Interviewer: The target is hepatic lectin from Dacini, possibly just one domain of it: MKQAVILIAFLAALAQHVRAVELNVSKPVEGEDVLAKKIESRINGRIAPVDGERFIVSLSRMNWFAAYGFCSQQNAKLLSLELGKDDIKKQQFTDFINLYHIQIRNYWLSGNRLEDDITFRWGLGGLPLSYTDWAKNEPDNFGGQQRCMRLYTDMTWDDDGCVSINYAACQKY

The starting binder is an antibody Fv: VH: EVQLVESGGGLIQPGGSLRLSCVVSGFTVSDYGMSWIRQAPGKGLEWVSVIIFKDLTSYADSVKGRFTISRDSSQNTLYLQMNSLRAEDTAVYYCARLKKGRDAWGQGTLVTVSS VL: DIQMTQSPSPLSASVGDRVTITCQASQDIDNDLNWYQQKPGKAPKLLIHDSSNLHAGVPSRFSGSGSGTDFTFTISSLQPEDIATYYCQQDEEGPYTFGGGTKVEIK

Predicted complex (target, then binder):
């Protein structure tokens, strides 16, 4: 009884709040209502991730470890660009960002050198990098603490401290 | 040697349109993110627009719906199409390359919007 | 949008002085902050990217530090050629906003 009354009052308050907040959503080819998904996530007091055909991105920043866990909870994994600048997922991810009108941001990649402080690998226990797409003068490992890899705003790779905060980019299996 | 050269500025009446060009050399315009930044006389720098990998674009709120950034790799040129110009769009417009910050800039082209 | 607030503006100092400029972001931008120098009538030049990394060819008297919301730019010993306006800019997310600028003048 009390829980149902609280839920009804919460939904009514959320409906009023949604009318005061405009969301810019567009979905020209799939017919999916991204606005409706954003409204639903505000009922929980959180902003739900953008969930597309091949990728999921968070709308909140987090450290690398949280991003790894976030993607696992979505039944996905942190983005890996195993073929460097020629990896087809780079184009596919860019198309996804454009389709959902997501702001251009820094995103975590699965690349890290946590195992030995030397060798970058895709994910935990993964294969070493074979191809690269590093930004100029990267990785520079300033202070010896940049052990995680991110996709910079120009879509090239950068090393960053694993406790820094970036958005999560997940690839679906 | 990296060079960026803007052109197409001038005097225009409110409501008019202009297209700015930025011819680049020393790199391919499509290999990097490219930005437009403007500076009103006596004022600070204002980011206007960016175009990155595979022509993903973003705009400042003050210019959305009026300005369009684009590029043509065959001419190695970045463009800014400016429509519905207002007095507050009066500024020097710079093009810049995005490479860990804006590491290369043109000299700017002046756009004056007045009656 | 992320607002960037610079201080002081303007700033007067003598040759040889240590000059400090601060930049505050309205939300956490980690270390995604750049510093630019602009001399009168000229285009801006990148000095520092990602809070503390000197761009190639920039003299070592320039430095930057900070993360989160509070950032500092320092000229260790002001030179006459350092008369300019200095801008911070966040690179965390679009729109990629600039600070209001700090004009550095010689006393």
């Amino acid at each position: 009884m009390k829980q149902a009354v609280i839920l009804i009052a919460f939904l009514a308050a959320l409906a009023q709040h949604v009318r005061a907040v405009e969301l810019n959503v567009s979905k020209p080819v799939e017919g999916e209502d991204v606005l409706a998904k954003k409204i639903e996530s505000r009922i929980n007091g959180r902003i739900a991730p953008v969930d597309g055909e091949r990728f999921i991105v968070s709308l909140s920043r987090m450290n690398w470890f949280a991003a790894y866990g976030f993607c696992s909870q979505q039944n996905a994994k942190l983005l890996s660009l195993e073929l460097g600048k020629d990896d087809i997922k780079k184009q596919q991810f860019t198309d996804f960002i454009n389709l959902y009108h997501i702001q251009i941001r820094n995103y975590w990649l699965s690349g890290n050198r946590l195992e030995d402080d030397i060798t970058f690998r895709w994910g935990l226990g993964g294969l070493p990098l074979s191809y690269t797409d590093w930004a100029k003068n990267e990785p520079d490992n300033f202070g010896g603490q940049q052990r995680c890899m991110r996709l910079y705003t120009d879509m090239t790779w950068d090393d960053d401290g694993c406790v820094s905060i970036n958005y999560a980019a997940c690839q679906k299996y | 040697e990296v060079q960026l050269v803007e052109s197409g500025g001038g005097l225009i009446q409110p409501g008019g349109s202009l297209r700015l060009s930025c011819v680049v050399s020393g790199f391919t315009v499509s290999d990097y993110g490219m930005s437009w930044i403007r500076q009103a006389p006596g004022k600070g720098l204002e980011w206007v627009s960016v175009i990155i990998f595979k022509d993903l674009t973003s705009y400042a709120d003050s210019v959305k719906g009026r300005f369009t950034i684009s590029r043509d790799s065959s001419q190695n040129t970045l463009y800014l199409q400016m429509n519905s110009l207002r007095a507050e769009d009066t500024a020097v417009y710079y093009c810049a390359r995005l490479k860990k910050g804006r590491d290369a800039w043109g000299q700017g082209t002046l756009v004056t919007v007045s009656s | 949008d992320i607002q960037m607030t610079q201080s002081p503006s303007p700033l007067s100092a003598s040759v040889g002085d240590r000059v400090t400029i601060t930049c505050q972001a309205s939300q956490d931008i980690d270390n995604d902050l750049n510093w630019y120098q602009q001399k009168p009538g000229k285009a801006p030049k990148l000095l520092i990217h990602d809070s503390s990394n000197l761009h190639a060819g920039v003299p070592s008297r320039f430095s930057g530090s900070g993360s989160g919301t509070d950032f500092t730019f320092t000229i260790s010993s002001l030179q006459p050629e350092d008369i300019a306006t200095y801008y911070c800019q966040q690179d965390e997310e679009g729109p990629y906003t600039f600070g209001g600028g700090t004009k550095v003048e010689i006393k």

What is the site like?

Designer: It spans a helix, strands and loops, mixing charged and hydrophobic side chains. Every structure and binding effect here is computed, not measured. Numbering is sequential along each chain; H: and L: mark the antibody's heavy and light chains, and unprefixed residues are the target's.

Interviewer: Is binding preserved, improved or reduced following H:Ser58Gln + L:Asp28Tyr?

Designer: Reduced, the prediction says. H:Ser58 in CDR-H2 grazes Ile104, and L:Asp28 in CDR-L1 hydrogen-bonds to Arg61 through its backbone. The larger replacements may crowd these spots, but the variant has no reliable pose to show it.

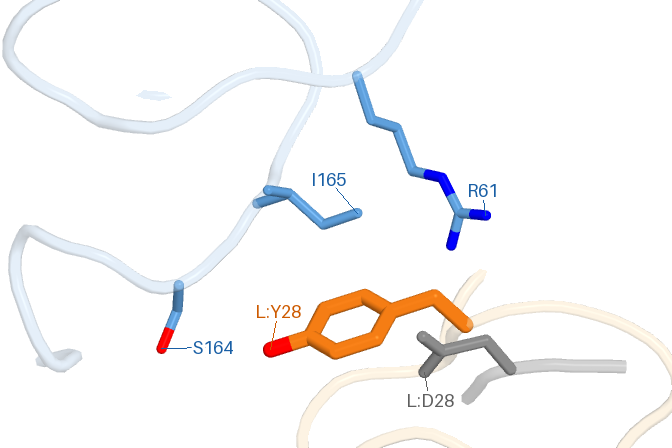
L:Asp28Tyr near Arg61 and Ile165, with the old side chain gray, the new orange and the target blue. The close-ups each come from a single predicted structure, whose polar contacts are dashed; only those that persist from model to model count as bonds in the text.

Interviewer: Does H:Lys54Pro strengthen or weaken the complex?

Designer: It weakens the modelled complex. H:Lys54 rests against helix residue Gln91. Proline may distort CDR-H2, though its placement is uncertain.

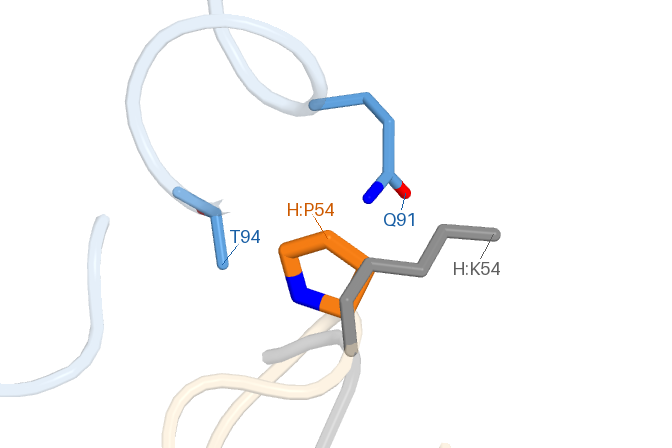
H:Lys54Pro near Gln91 and Thr94.

Interviewer: True or false: H:Leu98Val costs some binding.

Designer: False; predicted binding is retained. Both side chains meet Asp154 from CDR-H3, so the shorter one apparently suffices. The parent sequence, our best so far, stays unchanged.

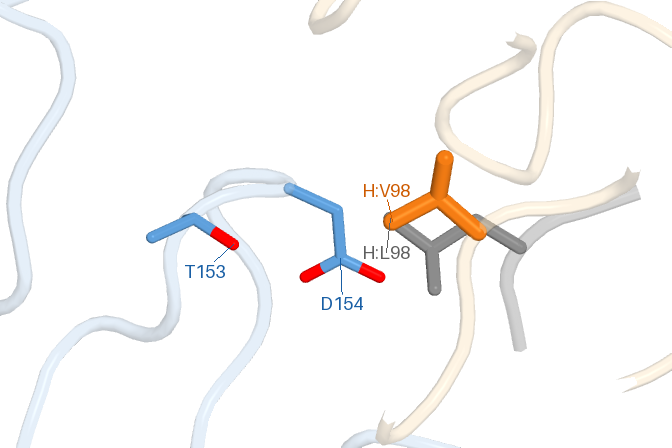
H:Leu98Val beside Thr153 and Asp154.

Interviewer: Does H:Val50His + H:Gly101Glu + L:Asp30Leu sacrifice binding strength?

Designer: Yes, a great deal, as computed. H:Val50 and H:Gly101 only brush Ile104 and Tyr152, while L:Asp30 lies against Ser164 and Ile165. Added bulk may fit poorly, but no dependable pose emerges and no swap can be singled out.

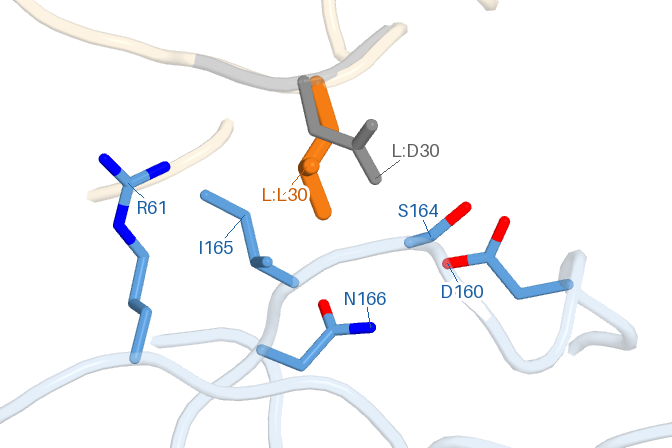
L:Asp30Leu, superposed near Asp160, Ser164 and Ile165.

Interviewer: Does H:Ile52Val + L:Asp30Asn + L:Glu92Asp retain, exceed or fall short of the parent sequence's binding?

Designer: It far exceeds it in prediction and becomes the parent sequence. H:Val52 trades Ile104 and Met155 for Asp154. Neutral L:Asn30 removes a negative charge near Asp160 and hydrogen-bonds to the Ile165 backbone. In CDR-L3, the shorter L:Asp92 keeps the Arg61 salt bridge and adds hydrogen bonds to Asn106. Less repulsion and better polar pairing plausibly help, but the credit belongs to the group.

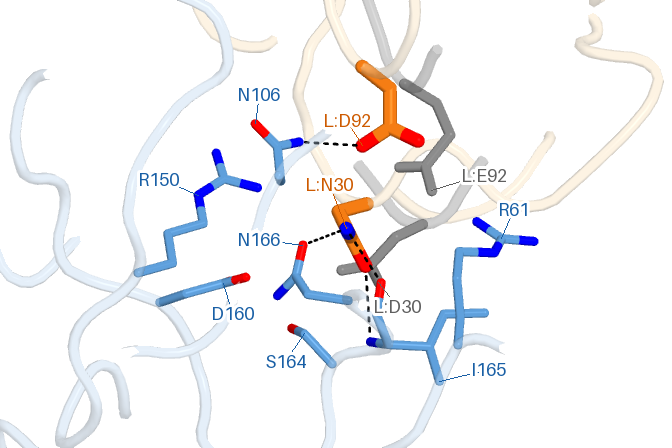
L:Glu92Asp and L:Asp30Asn among Arg61, Asn106, Asp160 and Ile165.

Interviewer: Would L:Asn30Pro + L:Asp92Asn + L:Tyr96Pro be worth keeping?

Designer: No, expected binding declines steeply, leaving no trustworthy pose. The swaps remove the side chains that hydrogen-bond to Ile165 and Thr153, plus the charge that pairs with Arg61. The prolines could also bend their loops.

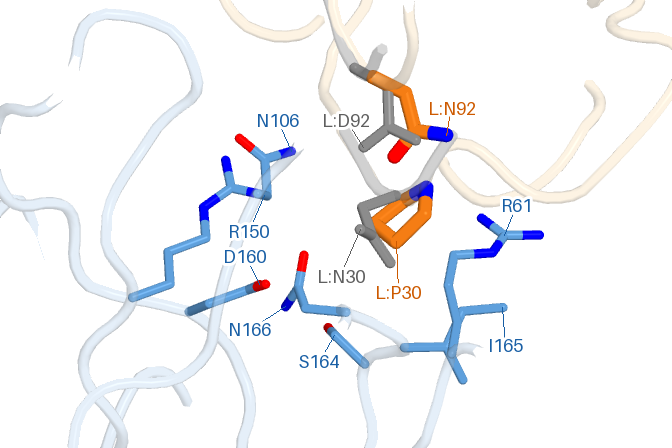
L:Asp92Asn and L:Asn30Pro, superposed near Arg61, Asn106 and Ile165.

Interviewer: Is binding preserved, improved or reduced with H:Phe53Thr + H:Leu56Thr + L:Asn30Tyr?

Designer: Greatly reduced, by prediction. H:Phe53 covers Lys90, Gln91, Thr94 and Met155; H:Leu56 covers Ile97, Ile104 and Met155. Small, polar threonines probably cannot fill that patch, though L:Asn30's bond to Ile165 is also at stake and the pose is unresolved.

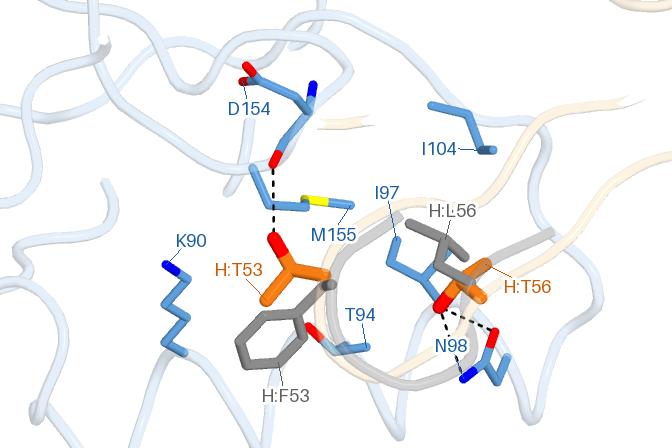
H:Phe53Thr and H:Leu56Thr near Thr94, Ile97, Ile104 and Met155.

Interviewer: Does H:Lys99His + L:Asn31Arg strengthen or weaken the complex?

Designer: It strengthens the predicted complex, and both swaps join the parent sequence. H:Lys99 sits by the like-charged Lys136, whereas the largely neutral histidine hydrogen-bonds to Asp154. L:Arg31 leans on Phe142, which asparagine scarcely reaches. Either swap could be responsible.

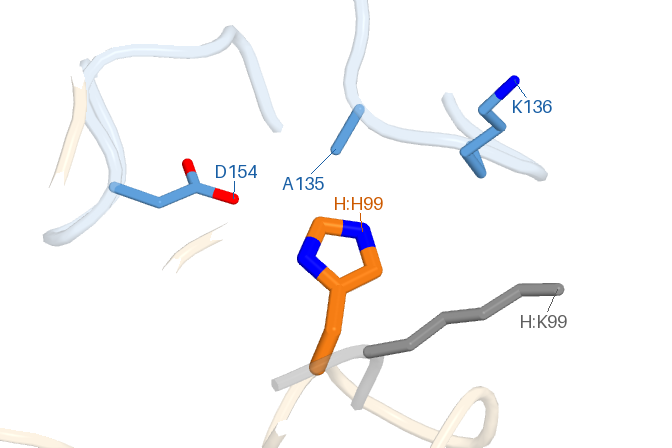
H:Lys99His near Lys136 and Asp154, with the binders superposed.

Interviewer: True or false: L:Gly94Ile + L:Tyr96Arg costs some binding.

Designer: True, computed binding drops. Isoleucine keeps glycine's backbone bonds and adds packing on Ile104 and Thr153, while arginine preserves the Thr153 hydrogen bond. However, H:Ser58 loses Gln103 and Ile104, and H:Leu56 leaves Met155, so these CDR-L3 swaps may displace CDR-H2.

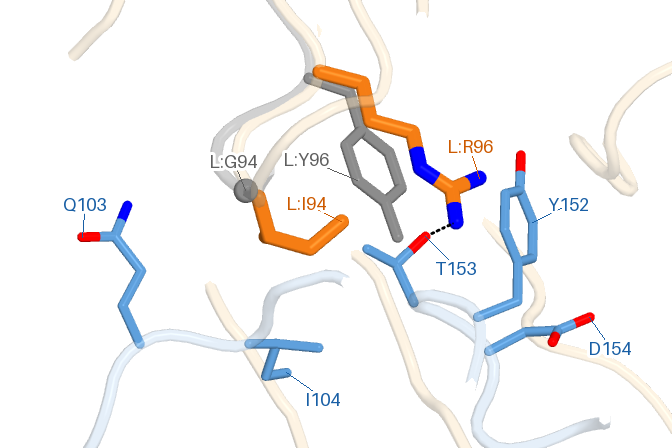
L:Gly94Ile and L:Tyr96Arg beside Gln103, Ile104 and Thr153.

Interviewer: Does L:Asp28Thr + L:Asp91Arg sacrifice binding strength?

Designer: No, modelled strength is preserved, and the parent sequence stands. Threonine keeps the Ile165 contact and the Arg61 bond, which uses the binder's backbone. L:Arg91 gives up aspartate's hydrogen bond to Tyr152, suggesting that bond is dispensable.

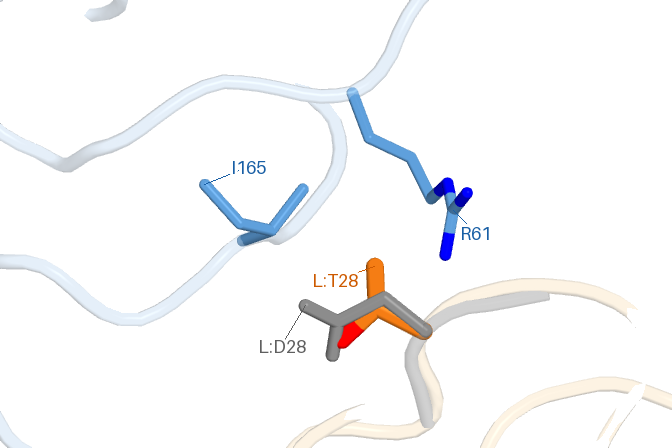
L:Asp28Thr beside Arg61 and Ile165.

Interviewer: Does L:Arg31Tyr retain, exceed or fall short of the parent sequence's binding?

Designer: It falls far short in the prediction. Tyrosine gains hydrogen bonds to Gln146 and Asp160 but loses the Phe142 packing, and L:Gly94 lets go of Gln103. Arginine may better suit an aromatic ring with acidic neighbours.

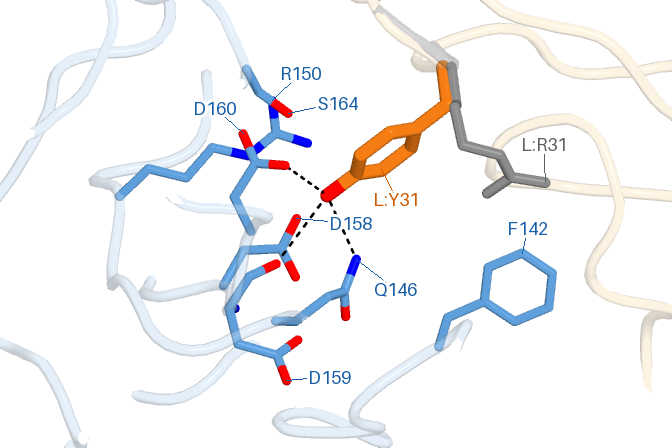
L:Arg31Tyr among Phe142, Gln146 and Asp160.

Interviewer: Would H:Tyr32Arg be worth keeping?

Designer: Not especially; predicted binding barely changes, so it is left out. Neither side chain makes lasting contact from this CDR-H1 position. H:His99 loses its Asp154 bond without evident cost.

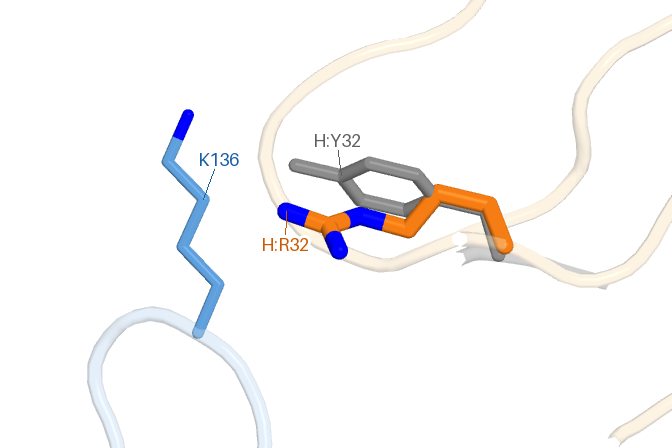
H:Tyr32Arg with Lys136.

Interviewer: Is binding preserved, improved or reduced following H:Arg102Phe?

Designer: Improved, as modelled, so it enters the parent sequence. The CDR-H3 arginine skims Lys136 and Asn137, and phenylalanine has no stable target contact, so direct contacts don't explain the gain. Removing positive charge near Lys136 may help; H:His99 now settles against that lysine.

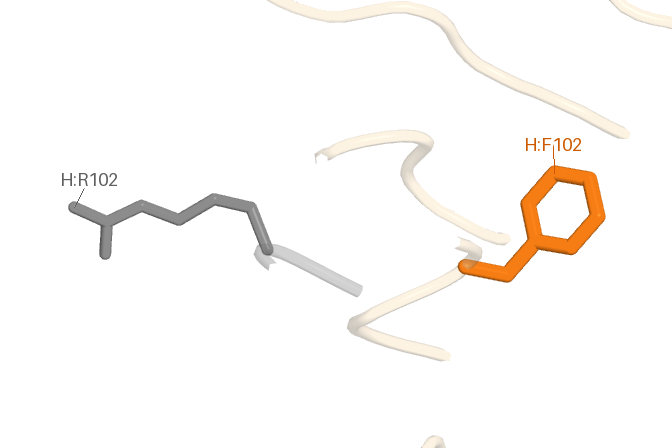
H:Arg102Phe with the binders superposed and no target residue near enough to draw.

Interviewer: Does H:Leu98Arg strengthen or weaken the complex?

Designer: It weakens the computed complex. Leucine now just brushes Asp154; arginine hydrogen-bonds to Thr153, but L:Pro95 loses Gln103. Since valine is tolerated earlier, this spot may prefer a modest nonpolar side chain to a long, charged one.

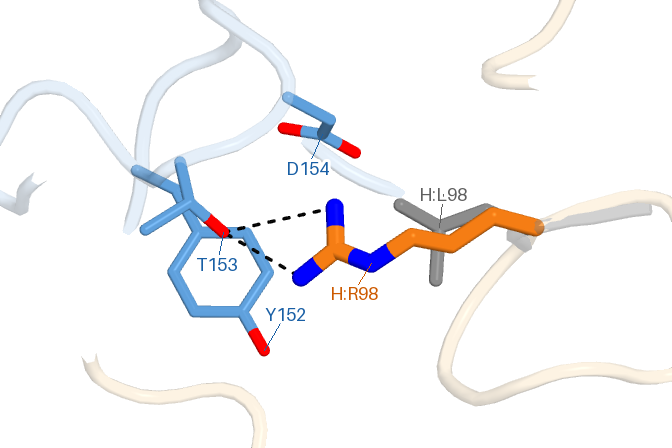
H:Leu98Arg near Tyr152, Thr153 and Asp154.

Interviewer: True or false: H:Thr57Gln + L:Glu93Tyr + L:Tyr96Glu costs some binding.

Designer: True, and the predicted loss is large. H:57 remains peripheral. L:Tyr93 reaches Arg61 and still touches Tyr167, but forfeits glutamate's salt bridge with Arg105. L:Glu96 loses tyrosine's packing on Ile104 and hydrogen bond to Thr153. Those CDR-L3 losses are the likely causes, though neither is isolated.

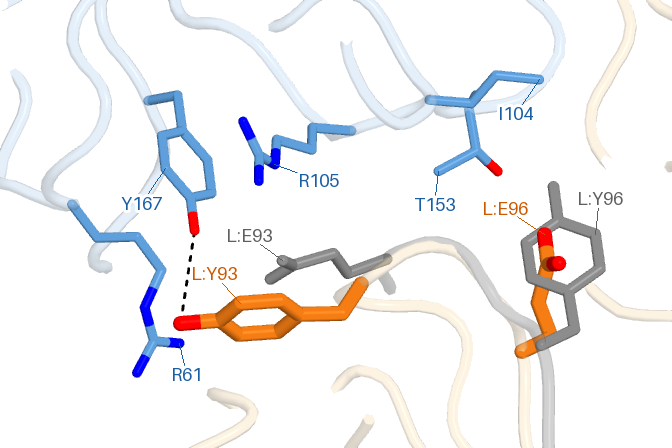
L:Glu93Tyr and L:Tyr96Glu among Arg61, Ile104, Arg105, Thr153 and Tyr167.

Interviewer: Does L:Gly94Ser sacrifice binding strength?

Designer: Yes, predicted strength is sacrificed. Serine keeps the backbone bond to Ile104 and adds bonds there and to Gln103. Yet H:Ser58 loses Gln103 and H:Leu56 loses Met155, as in the variant containing L:Ile94. Even a small side chain here may unsettle CDR-H2.

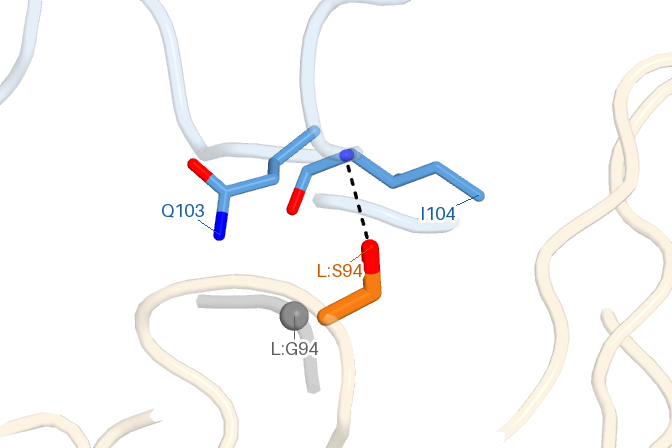
L:Gly94Ser beside Gln103 and Ile104.

Interviewer: Which design is best overall?

Designer: The one carrying H:Ile52Val + H:Lys99His + H:Arg102Phe + L:Asp30Asn + L:Asn31Arg + L:Glu92Asp. It has a confidently modelled interface and is predicted to bind far better than the start: VH: EVQLVESGGGLIQPGGSLRLSCVVSGFTVSDYGMSWIRQAPGKGLEWVSVIVFKDLTSYADSVKGRFTISRDSSQNTLYLQMNSLRAEDTAVYYCARLHKGFDAWGQGTLVTVSS VL: DIQMTQSPSPLSASVGDRVTITCQASQDINRDLNWYQQKPGKAPKLLIHDSSNLHAGVPSRFSGSGSGTDFTFTISSLQPEDIATYYCQQDDEGPYTFGGGTKVEIK

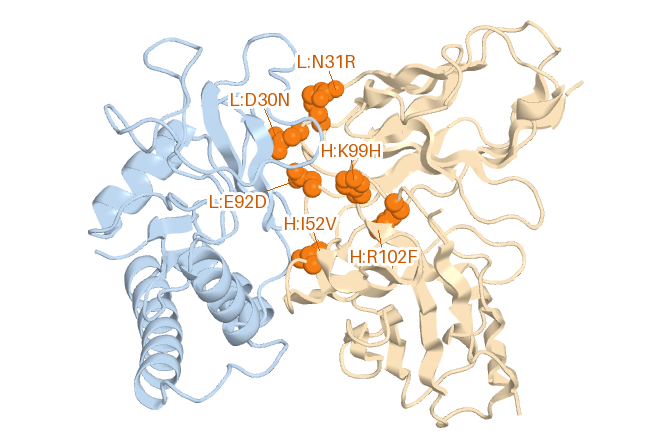
The final complex, with the target pale blue, the binder pale orange and changed side chains as orange spheres.

Interviewer: What does this target want from a binder?

Designer: The predictions favor large hydrophobic residues at H:53 and H:56, against the helix and Met155. In CDR-L3, they favor aspartate at L:92 for Arg61 and Asn106, glutamate at L:93 for Arg105, glycine at L:94 against the Ile104 backbone, and tyrosine at L:96 for Ile104 and Thr153. CDR-L1 does best with neutral asparagine at L:30 and arginine at L:31, on Phe142. In CDR-H3, H:Lys100 pairs with Glu138, while H:99 and H:102, near Lys136, seem better uncharged. Several of these preferences rest on combined swaps.

The predictions discourage proline at H:54, arginine at H:98, tyrosine at L:31 and side chains at L:94. Extra hydrogen bonds alone are a poor guide, since several variants gain them while losing contacts elsewhere and fare worse.